# Side-chain swaps in a nanobody against a plasmid stabilization protein

Our target is a plasmid stabilization system protein from Cyclobacteriaceae.

Target sequence: MIFKVKFLPASKGDIDEIFSWYEKQNKIAAKKFLIGLRSKLKYIQKHPLHCQVVYKGIRSILIDKFPYQIHFLVEEDTSLIIVFSITHTSRDPEVWKKRLK

Starting nanobody, numbered sequentially along the chain: EVQLVESGGGLVKPGGSLRLSCAASGKSISTYDLAWFRQAPGKEREFVSAIDFLGSTQYADSVKGRFTISRDNAKNSLYLQMNSLRAEDTAVYYCAAGFLEITPGGPPPEAYWGQGTLVTVSS

Predicted structure:
């Protein structure tokens, strides 16, 4: 079974900010970021429960070759993945934790 | 928010051509997968063509070789060149923008949609 992905508005904003930052410096890197992001989203859709729970049911997975993590919830009853954030691995966890409310 | 407006529809004879445009506003479409869908009277909305954020394209079997999808991220626009038009191509054509997710199998879950532009292929 393949889960459907939904993004919180803030998580869409995260992606736009990261893409814009890379695009200003290196358009190739910006595209590679999106490729890596899409690859991990497809992995999560097929194996939503394989990723480690890191806080109150929120799971995390690293984007290959980029210092960014995807934080998401799995709603098994509705086969749905809710993406909460895409944030730099060194960033204060409170940035994405407060999106749980 | 992304807002989409289609244009370029009209009446055309069989064998003719039309070029549809979809202008996006509100946000850049660079991170979006884009697609055209169509809905004929009395039928369900069906997939026509998609182009992902990398430029990779997909086409419904019924339009392969006749339709060409393209995007221009600098102009924040999506296009559909329709050649060798047939009566069965008559439909309202919709552009769609899915945040990193559009598939040929159906509409994306949280896609933005335009209002549609009517294409009529008739003698």
């Amino acid at each position: 079974m393949i889960f459907k992905v939904k993004f919180l508005p803030a998580s869409k904003g995260d992606i736009d900010e990261i893409f814009s930052w890379y695009e200003k410096q290196n358009k190739i890197a910006a595209k590679k970021f999106l490729i890596g992001l899409r690859s991990k989203l497809k992995y999560i859709q097929k194996h939503p429960l394989h990723c480690q729970v890191v806080y109150k049911g929120i799971r995390s997975i690293l984007i290959d070759k980029f210092p960014y993590q995807i934080h998401f919830l799995v709603e098994e009853d509705t086969s749905l993945i809710i993406v909460f954030s895409i944030t730099h691995t060194s960033r204060d966890p409170e940035v994405w934790k407060k999106r749980l409310k | 928010e992304v807002q989409l407006v289609e244009s370029g529809g009209g009446l055309v004879k069989p064998g003719g051509s039309l070029r549809l445009s979809c202008a996006a506003s509100g946000k850049s479409i660079s991170t979006y997968d884009l697609a055209w869908f169509r809905q004929a009277p009395g039928k369900e909305r069906e997939f026509v063509s998609a182009i992902d954020f990398l430029g990779s394209t997909q086409y419904a079997d019924s339009v392969k070789g006749r339709f060409t999808i393209s995007r221009d991220n600098a102009k924040n626009s999506l296009y559909l060149q329709m050649n060798s038009l047939r009566a069965e191509d008559t439909a309202v054509y919709y552009c769609a923008a899915g945040f990193l997710e559009i598939t040929p199998g159906g509409p994306p879950p949280e896609a933005y949609w335009g209002q549609g532009t009517l294409v009529t292929v008739s003698s």

Every structure and binding effect we discuss is a computed prediction, with no experiment behind it.

## F53Y, F99W and E110Y

We begin with three swaps in the binder, F53Y, F99W and E110Y, and predicted affinity is far lower. In the starting design, our first baseline, Phe53 in CDR2 rests against target Leu34, Ile35 and Arg38. In CDR3, Phe99 meets target Phe7, Lys12 and Ile15, while Glu110 grazes the first two. Each replacement is larger, so crowding is plausible, but the variant has no reliable bound model to inspect.

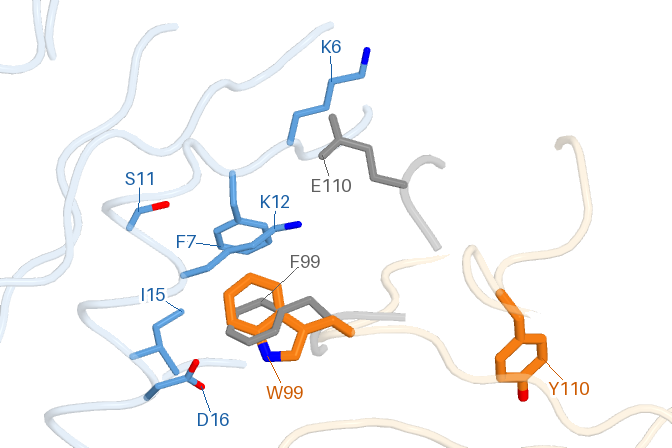
F99W and E110Y near target Phe7, Lys12 and Ile15, with old side chains gray, new ones orange and target residues blue. Here and below, any dashes link polar atoms that lie close in one sampled model; the discussion ignores those that don't recur across predictions.

## K27H, T31D and E101L

The combination of K27H, T31D and E101L is predicted to be damaging. In the baseline's CDR1, Lys27 forms a salt bridge with target Asp16, and Thr31 lies against target Phe19 and Leu34. Glu101 in CDR3 makes only glancing contact. The variant's placement is uncertain, though a charged aspartate may sit poorly beside those two hydrophobic side chains.

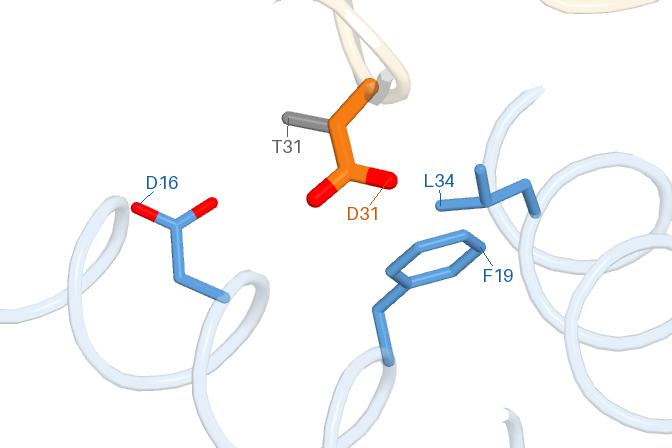
T31D laid onto the baseline pose, near target Asp16, Phe19 and Leu34.

## S30F, F53A and F99Y

Next come S30F, F53A and F99Y, which together are predicted to be tolerated. Phe30 in CDR1 meets target Phe19, as serine did. Ala53 gives up most of the ring's packing, and contact with target Leu34 passes from binder Thr31 to Leu54. Meanwhile, Tyr99 keeps the old contacts and adds hydrogen bonds to target Asp16 and the Lys12 backbone. Gains and losses may cancel, and we keep the baseline.

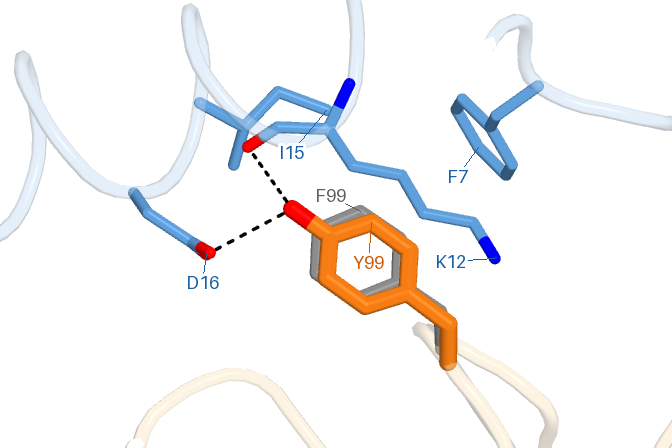
F99Y beside target Phe7, Lys12, Ile15 and Asp16.

## S30L, D52F and E101Q

With S30L, D52F and E101Q, predicted affinity falls sharply. Asp52 in CDR2 pairs with target Arg38 in the baseline, and phenylalanine cannot supply that negative charge. The missing salt bridge is a reasonable suspect, but with three swaps and no dependable pose, we cannot single it out.

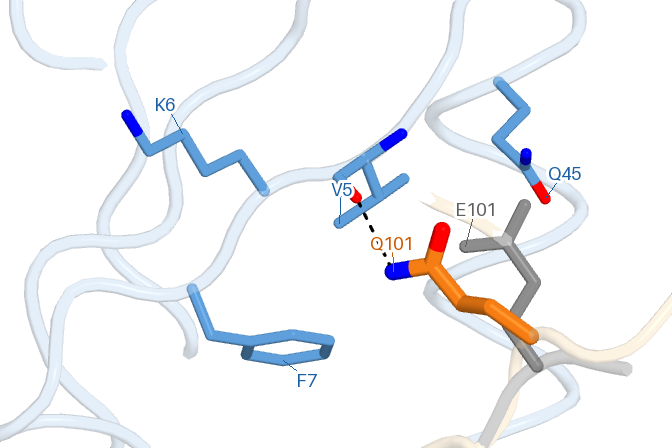
E101Q near target Val5, Lys6, Phe7 and Gln45.

## F53Y, E101Q and E110R

Now take F53Y, E101Q and E110R, a set predicted to be severely damaging. Tyrosine adds a hydroxyl to a ring that lay against target Leu34 and Ile35. The other swaps make CDR3 more positive near target Arg38 and Lys12, which could cause repulsion. Both ideas are inferences, since no convincing complex emerges.

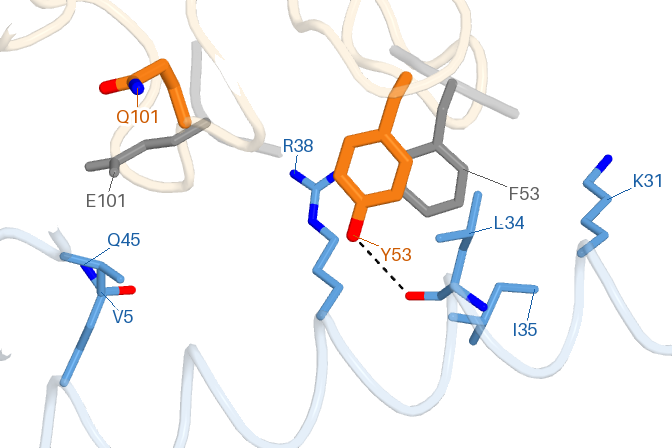
F53Y and E101Q with target Val5, Leu34, Ile35, Arg38 and Gln45.

## T31W

T31W on its own lowers predicted affinity. The binder's small threonine fits against target Phe19 and Leu34, whereas the tryptophan variant cannot be placed with confidence. Tryptophan often suits hydrophobic surfaces, so the likely trouble here is a lack of room.

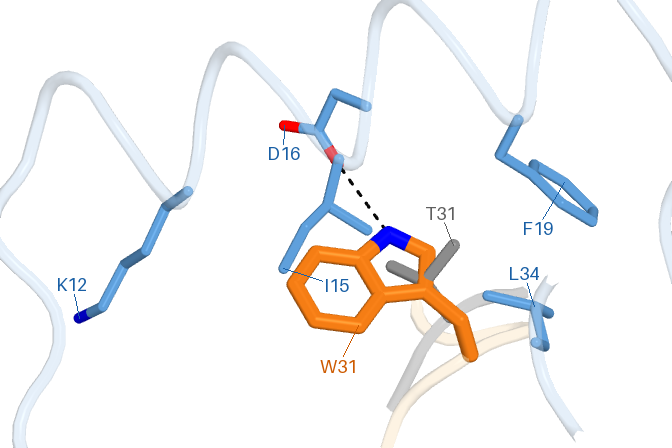
T31W near target Ile15, Asp16, Phe19 and Leu34.

## S30I, T31N and F99Y

For S30I, T31N and F99Y, predicted affinity is lower. The first two swaps alter the binder residues facing target Phe19, and the new binding geometry is unresolved. Because F99Y was tolerated in other company, suspicion leans toward the branched Ile30 or the more polar Asn31.

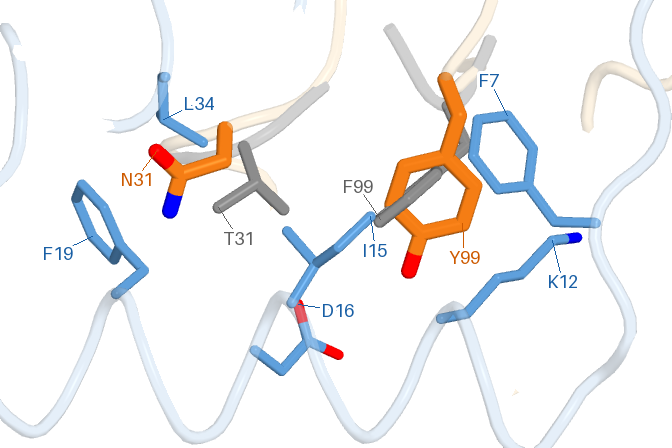
F99Y and T31N laid onto the baseline pose, near target Phe7, Lys12, Phe19 and Leu34.

## K27H

K27H alone is predicted to be tolerated, and the baseline stays. The salt bridge to target Asp16 becomes a hydrogen bond from His27, apparently an adequate substitute. This suggests that the earlier loss with K27H owed more to its companions, T31D and E101L.

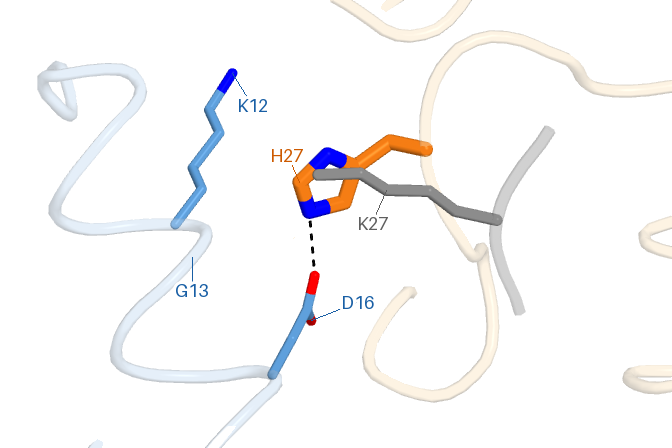
K27H beside target Lys12, Gly13 and Asp16.

## F53N, L54M and F99N

The variant carrying F53N, L54M and F99N has much lower predicted affinity. In the baseline, Phe53 and Leu54 cover the target helix around Ile35, while Phe99 covers target Phe7 and Ile15. We have no trustworthy new pose, but trading two rings for small amides probably strips hydrophobic contact from both patches.

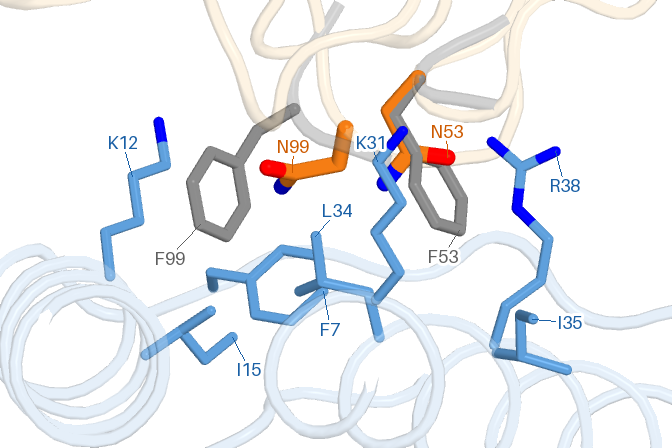
F99N and F53N laid onto the baseline pose, near target Phe7, Ile15, Leu34 and Ile35.

## F99L and L100Y

The neighboring CDR3 swaps F99L and L100Y are predicted to be advantageous. Leu99 keeps contact with target Phe7 and Lys12, loses Ile15, and takes over the backbone hydrogen bond to target Arg38 from Leu100. Tyr100 spreads across target Val5, Phe7, Arg38, Leu41 and Gln45, hydrogen bonding to Gln45 and the Lys42 backbone. The broader footprint may explain the gain, although the credit belongs to the pair. Both enter the baseline.

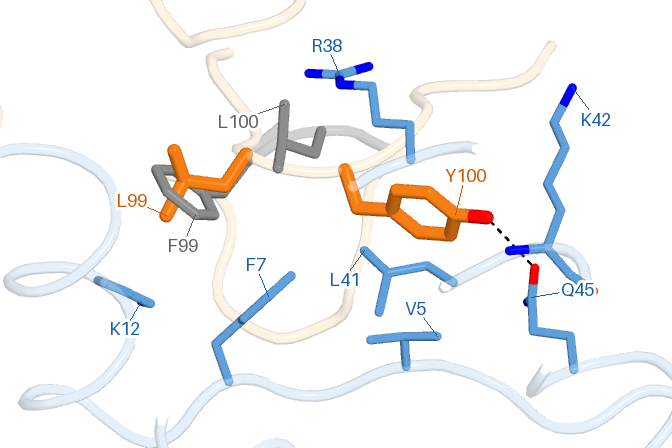
L100Y and F99L among target Val5, Phe7, Lys12, Arg38, Leu41 and Gln45.

## D33G and E101D

Adding D33G and E101D sends predicted affinity far lower. In our new baseline, Asp33 in CDR1 forms a salt bridge with target Arg38, and Glu101 forms another with target Lys42. Glycine removes the first charge, and aspartate shortens the reach of the second. Both bridges may be lost, though the modelled complex is too uncertain to tell.

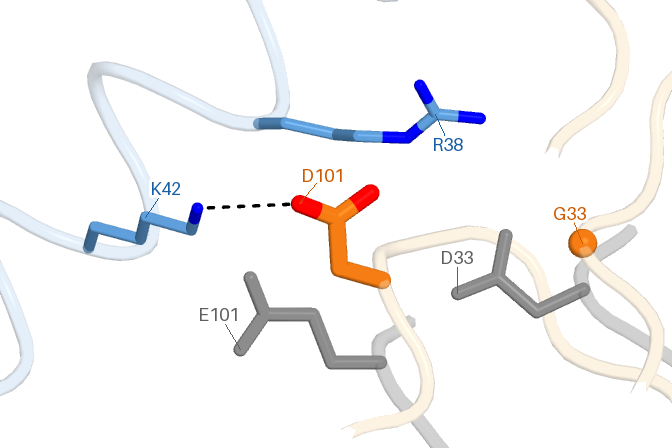
E101D and D33G with target Arg38 and Lys42.

## D33W and E110T

D33W with E110T is predicted to be highly damaging. Target Arg38 again loses an acidic partner, this time to a bulky ring, while threonine shortens the binder side chain lying against target Lys6 and Lys12. No clear pose results, but the two Asp33 variants together hint that its charge matters.

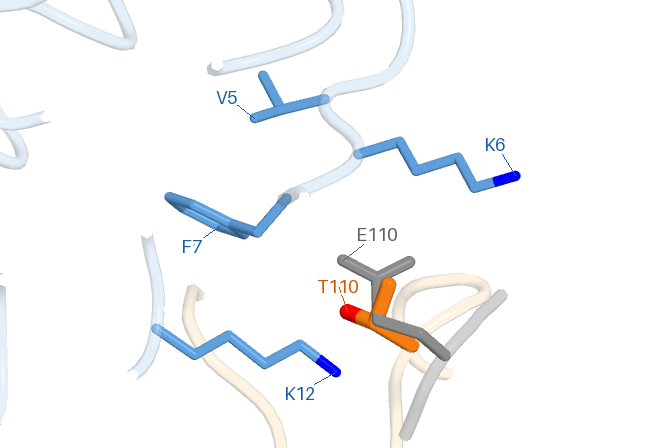
E110T laid onto the baseline pose, near target Lys6, Phe7 and Lys12.

## Y112W

The single CDR3 swap Y112W gives lower predicted affinity. Tyr112 only brushes target Lys12, and the larger Trp112 makes fuller contact with it. These contacts do not explain the loss, and we keep tyrosine.

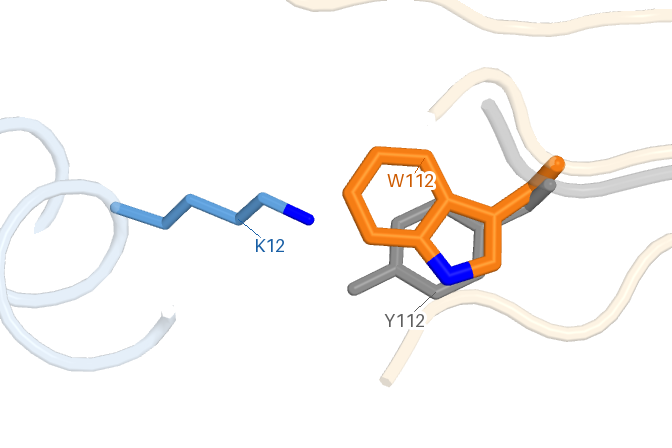
Y112W beside target Lys12.

## Y100F

Y100F leaves predicted affinity essentially unchanged. Phe100 covers much the same target surface, including Val5, Phe7 and Leu41, but lacks the hydrogen bonds to Gln45 and the Lys42 backbone. The hydroxyl seems to add little overall, perhaps because it must give up bonds to water to make them. Tyr100 stays in the baseline.

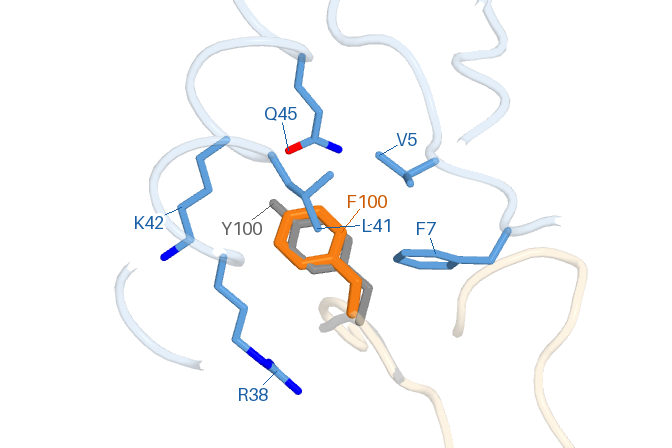
Y100F among target Val5, Phe7, Leu41, Lys42 and Gln45.

## Y100N

At the same position, Y100N is predicted to be advantageous and joins the baseline. Asn100 retains a hydrogen bond to target Gln45 and sheds all the ring's packing. The contacts offer no clear reason for this gain, but we do learn that the predictions do not require a ring here.

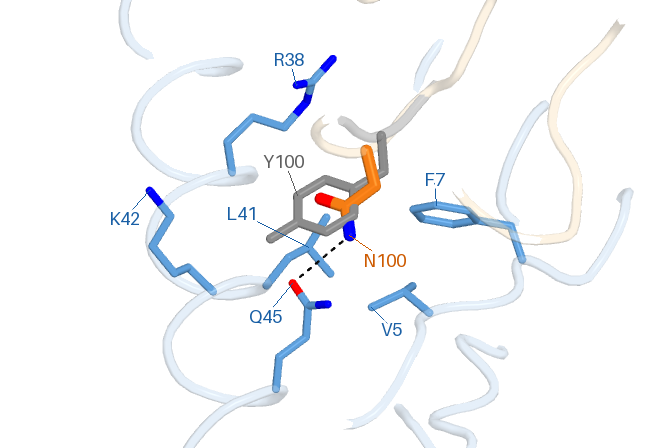
Y100N near target Phe7, Arg38, Leu41 and Gln45.

## T31D, P109V and E110T

When we combine T31D, P109V and E110T, predicted affinity drops steeply. Aspartate again replaces the threonine facing target Phe19 and Leu34. In CDR3, Pro109 and Glu110 had rested on Lys4 and Lys6 of a target strand. A misplaced charge, a looser loop or weaker attraction to lysine could each contribute, and there is no firm pose to help us choose.

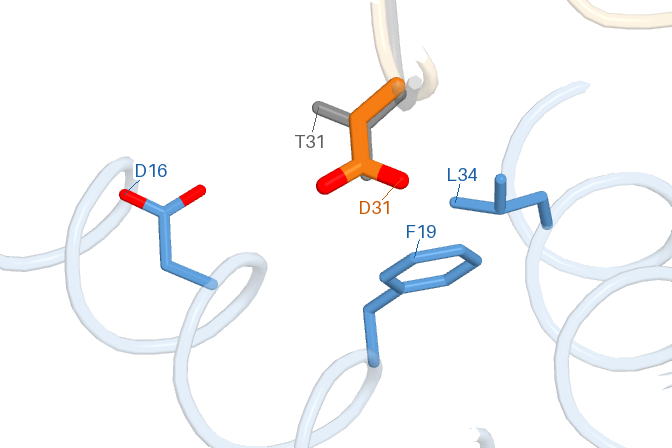
T31D laid onto the baseline pose, beside target Asp16, Phe19 and Leu34.

## G98N and N100Y

G98N and N100Y are predicted to be tolerated as a pair. Asn98 in CDR3 only skims target Arg38, as glycine did. Tyr100 recovers its broad contacts and adds a backbone hydrogen bond to that arginine, while binder Lys27 gains packing against target Asp16. The extra contact brings no clear benefit, so the baseline holds.

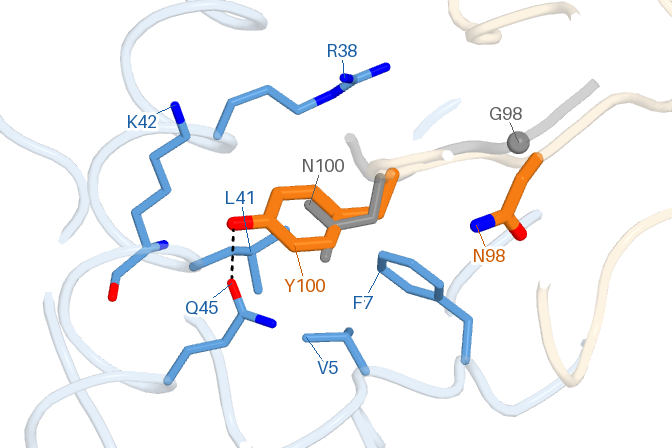
N100Y and G98N with target Val5, Phe7, Arg38 and Gln45.

## K27R, N100G and E110D

With K27R, N100G and E110D, predicted affinity is higher. Arg27 preserves the salt bridge to target Asp16 and also touches target Lys12. Gly100 loses the hydrogen bond to target Gln45. Asp110 stays against target Lys6 and gains a salt bridge to Lys12 and a hydrogen bond to the Phe7 backbone. The shorter acid may position its charge better, though its effect is not isolated. We carry all three forward.

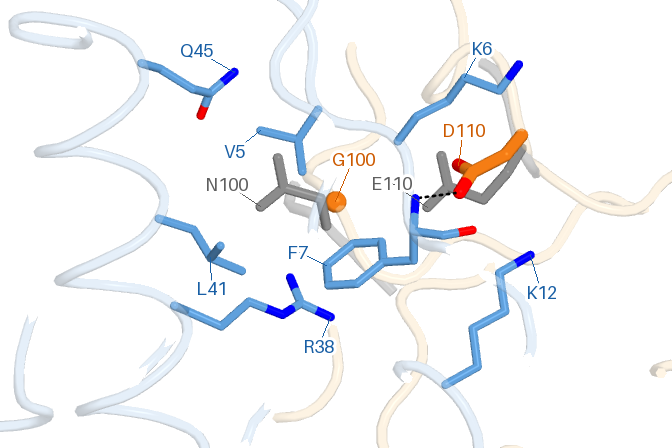
E110D and N100G near target Lys6, Phe7, Lys12, Arg38 and Gln45.

## T31P, G98N and G100Y

Together, T31P, G98N and G100Y are predicted to be advantageous, and all three are kept. Pro31 holds on to target Phe19 and Leu34, giving up contact with Ile15 and a backbone hydrogen bond to Arg38. Asn98 hardly engages the target, while Tyr100 restores its packing and its bonds to target Gln45 and the Lys42 backbone.

Elsewhere, binder Tyr32 gains a hydrogen bond to target Asp16, Arg27 shifts its packing from target Lys12 to Asp16, Leu99 reaches target Ile15, and Tyr112 loses a hydrogen bond to target Lys12. Adding a proline and replacing two glycines may also stiffen the loops, reducing the cost of ordering them on binding.

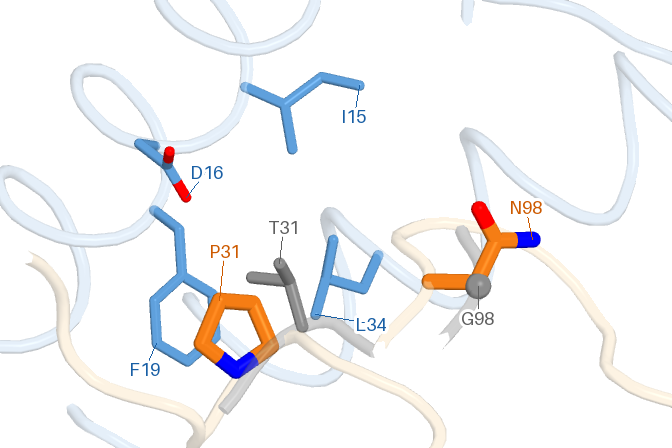
T31P and G98N with target Ile15, Asp16, Phe19 and Leu34.

## K27R, T31P, G98N, F99L, L100Y and E110D together

That variant is our best overall. It differs from the start by these six swaps, with far higher predicted affinity and a confidently modelled interface.

Final sequence: EVQLVESGGGLVKPGGSLRLSCAASGRSISPYDLAWFRQAPGKEREFVSAIDFLGSTQYADSVKGRFTISRDNAKNSLYLQMNSLRAEDTAVYYCAANLYEITPGGPPPDAYWGQGTLVTVSS

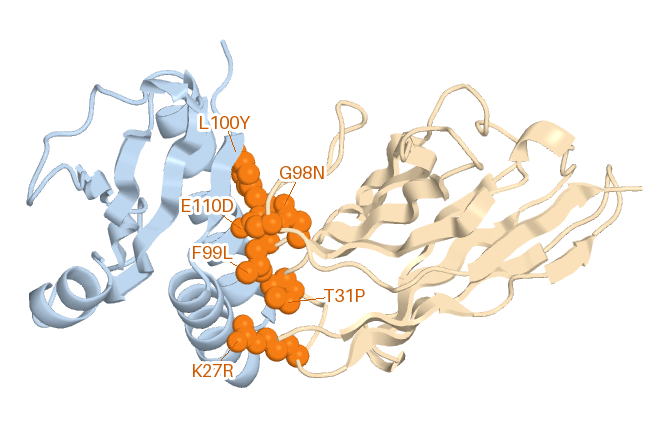
The whole final complex, with the target pale blue, the binder pale orange and side chains that differ from the start as orange spheres.

So what does this target want from a binder? The predictions favor complementary charges: binder Asp33 for target Arg38, Glu101 for target Lys42, and Asp110 for target Lys12. Target Asp16 suits a positive or hydrogen-bonding partner, supplied here by Arg27 and Tyr32.

They also favor hydrophobic contact of a fitting size. Binder position 31 takes a compact residue, proline or threonine, against target Phe19 and Leu34. Phe53 and Leu54 cover the target helix around Ile35, and Leu99 meets target Lys12 and Ile15 while its backbone bonds to Arg38. Position 100 is more permissive: tyrosine covers a broad patch, yet asparagine and glycine also appear in improved variants.

The predictions argue against tryptophan at binder positions 31 and 112. With less certainty, because the swaps came in groups, they also discourage aspartate or asparagine at 31, small polar residues at both 53 and 99, and removal of the acids that face the target's arginine and lysines.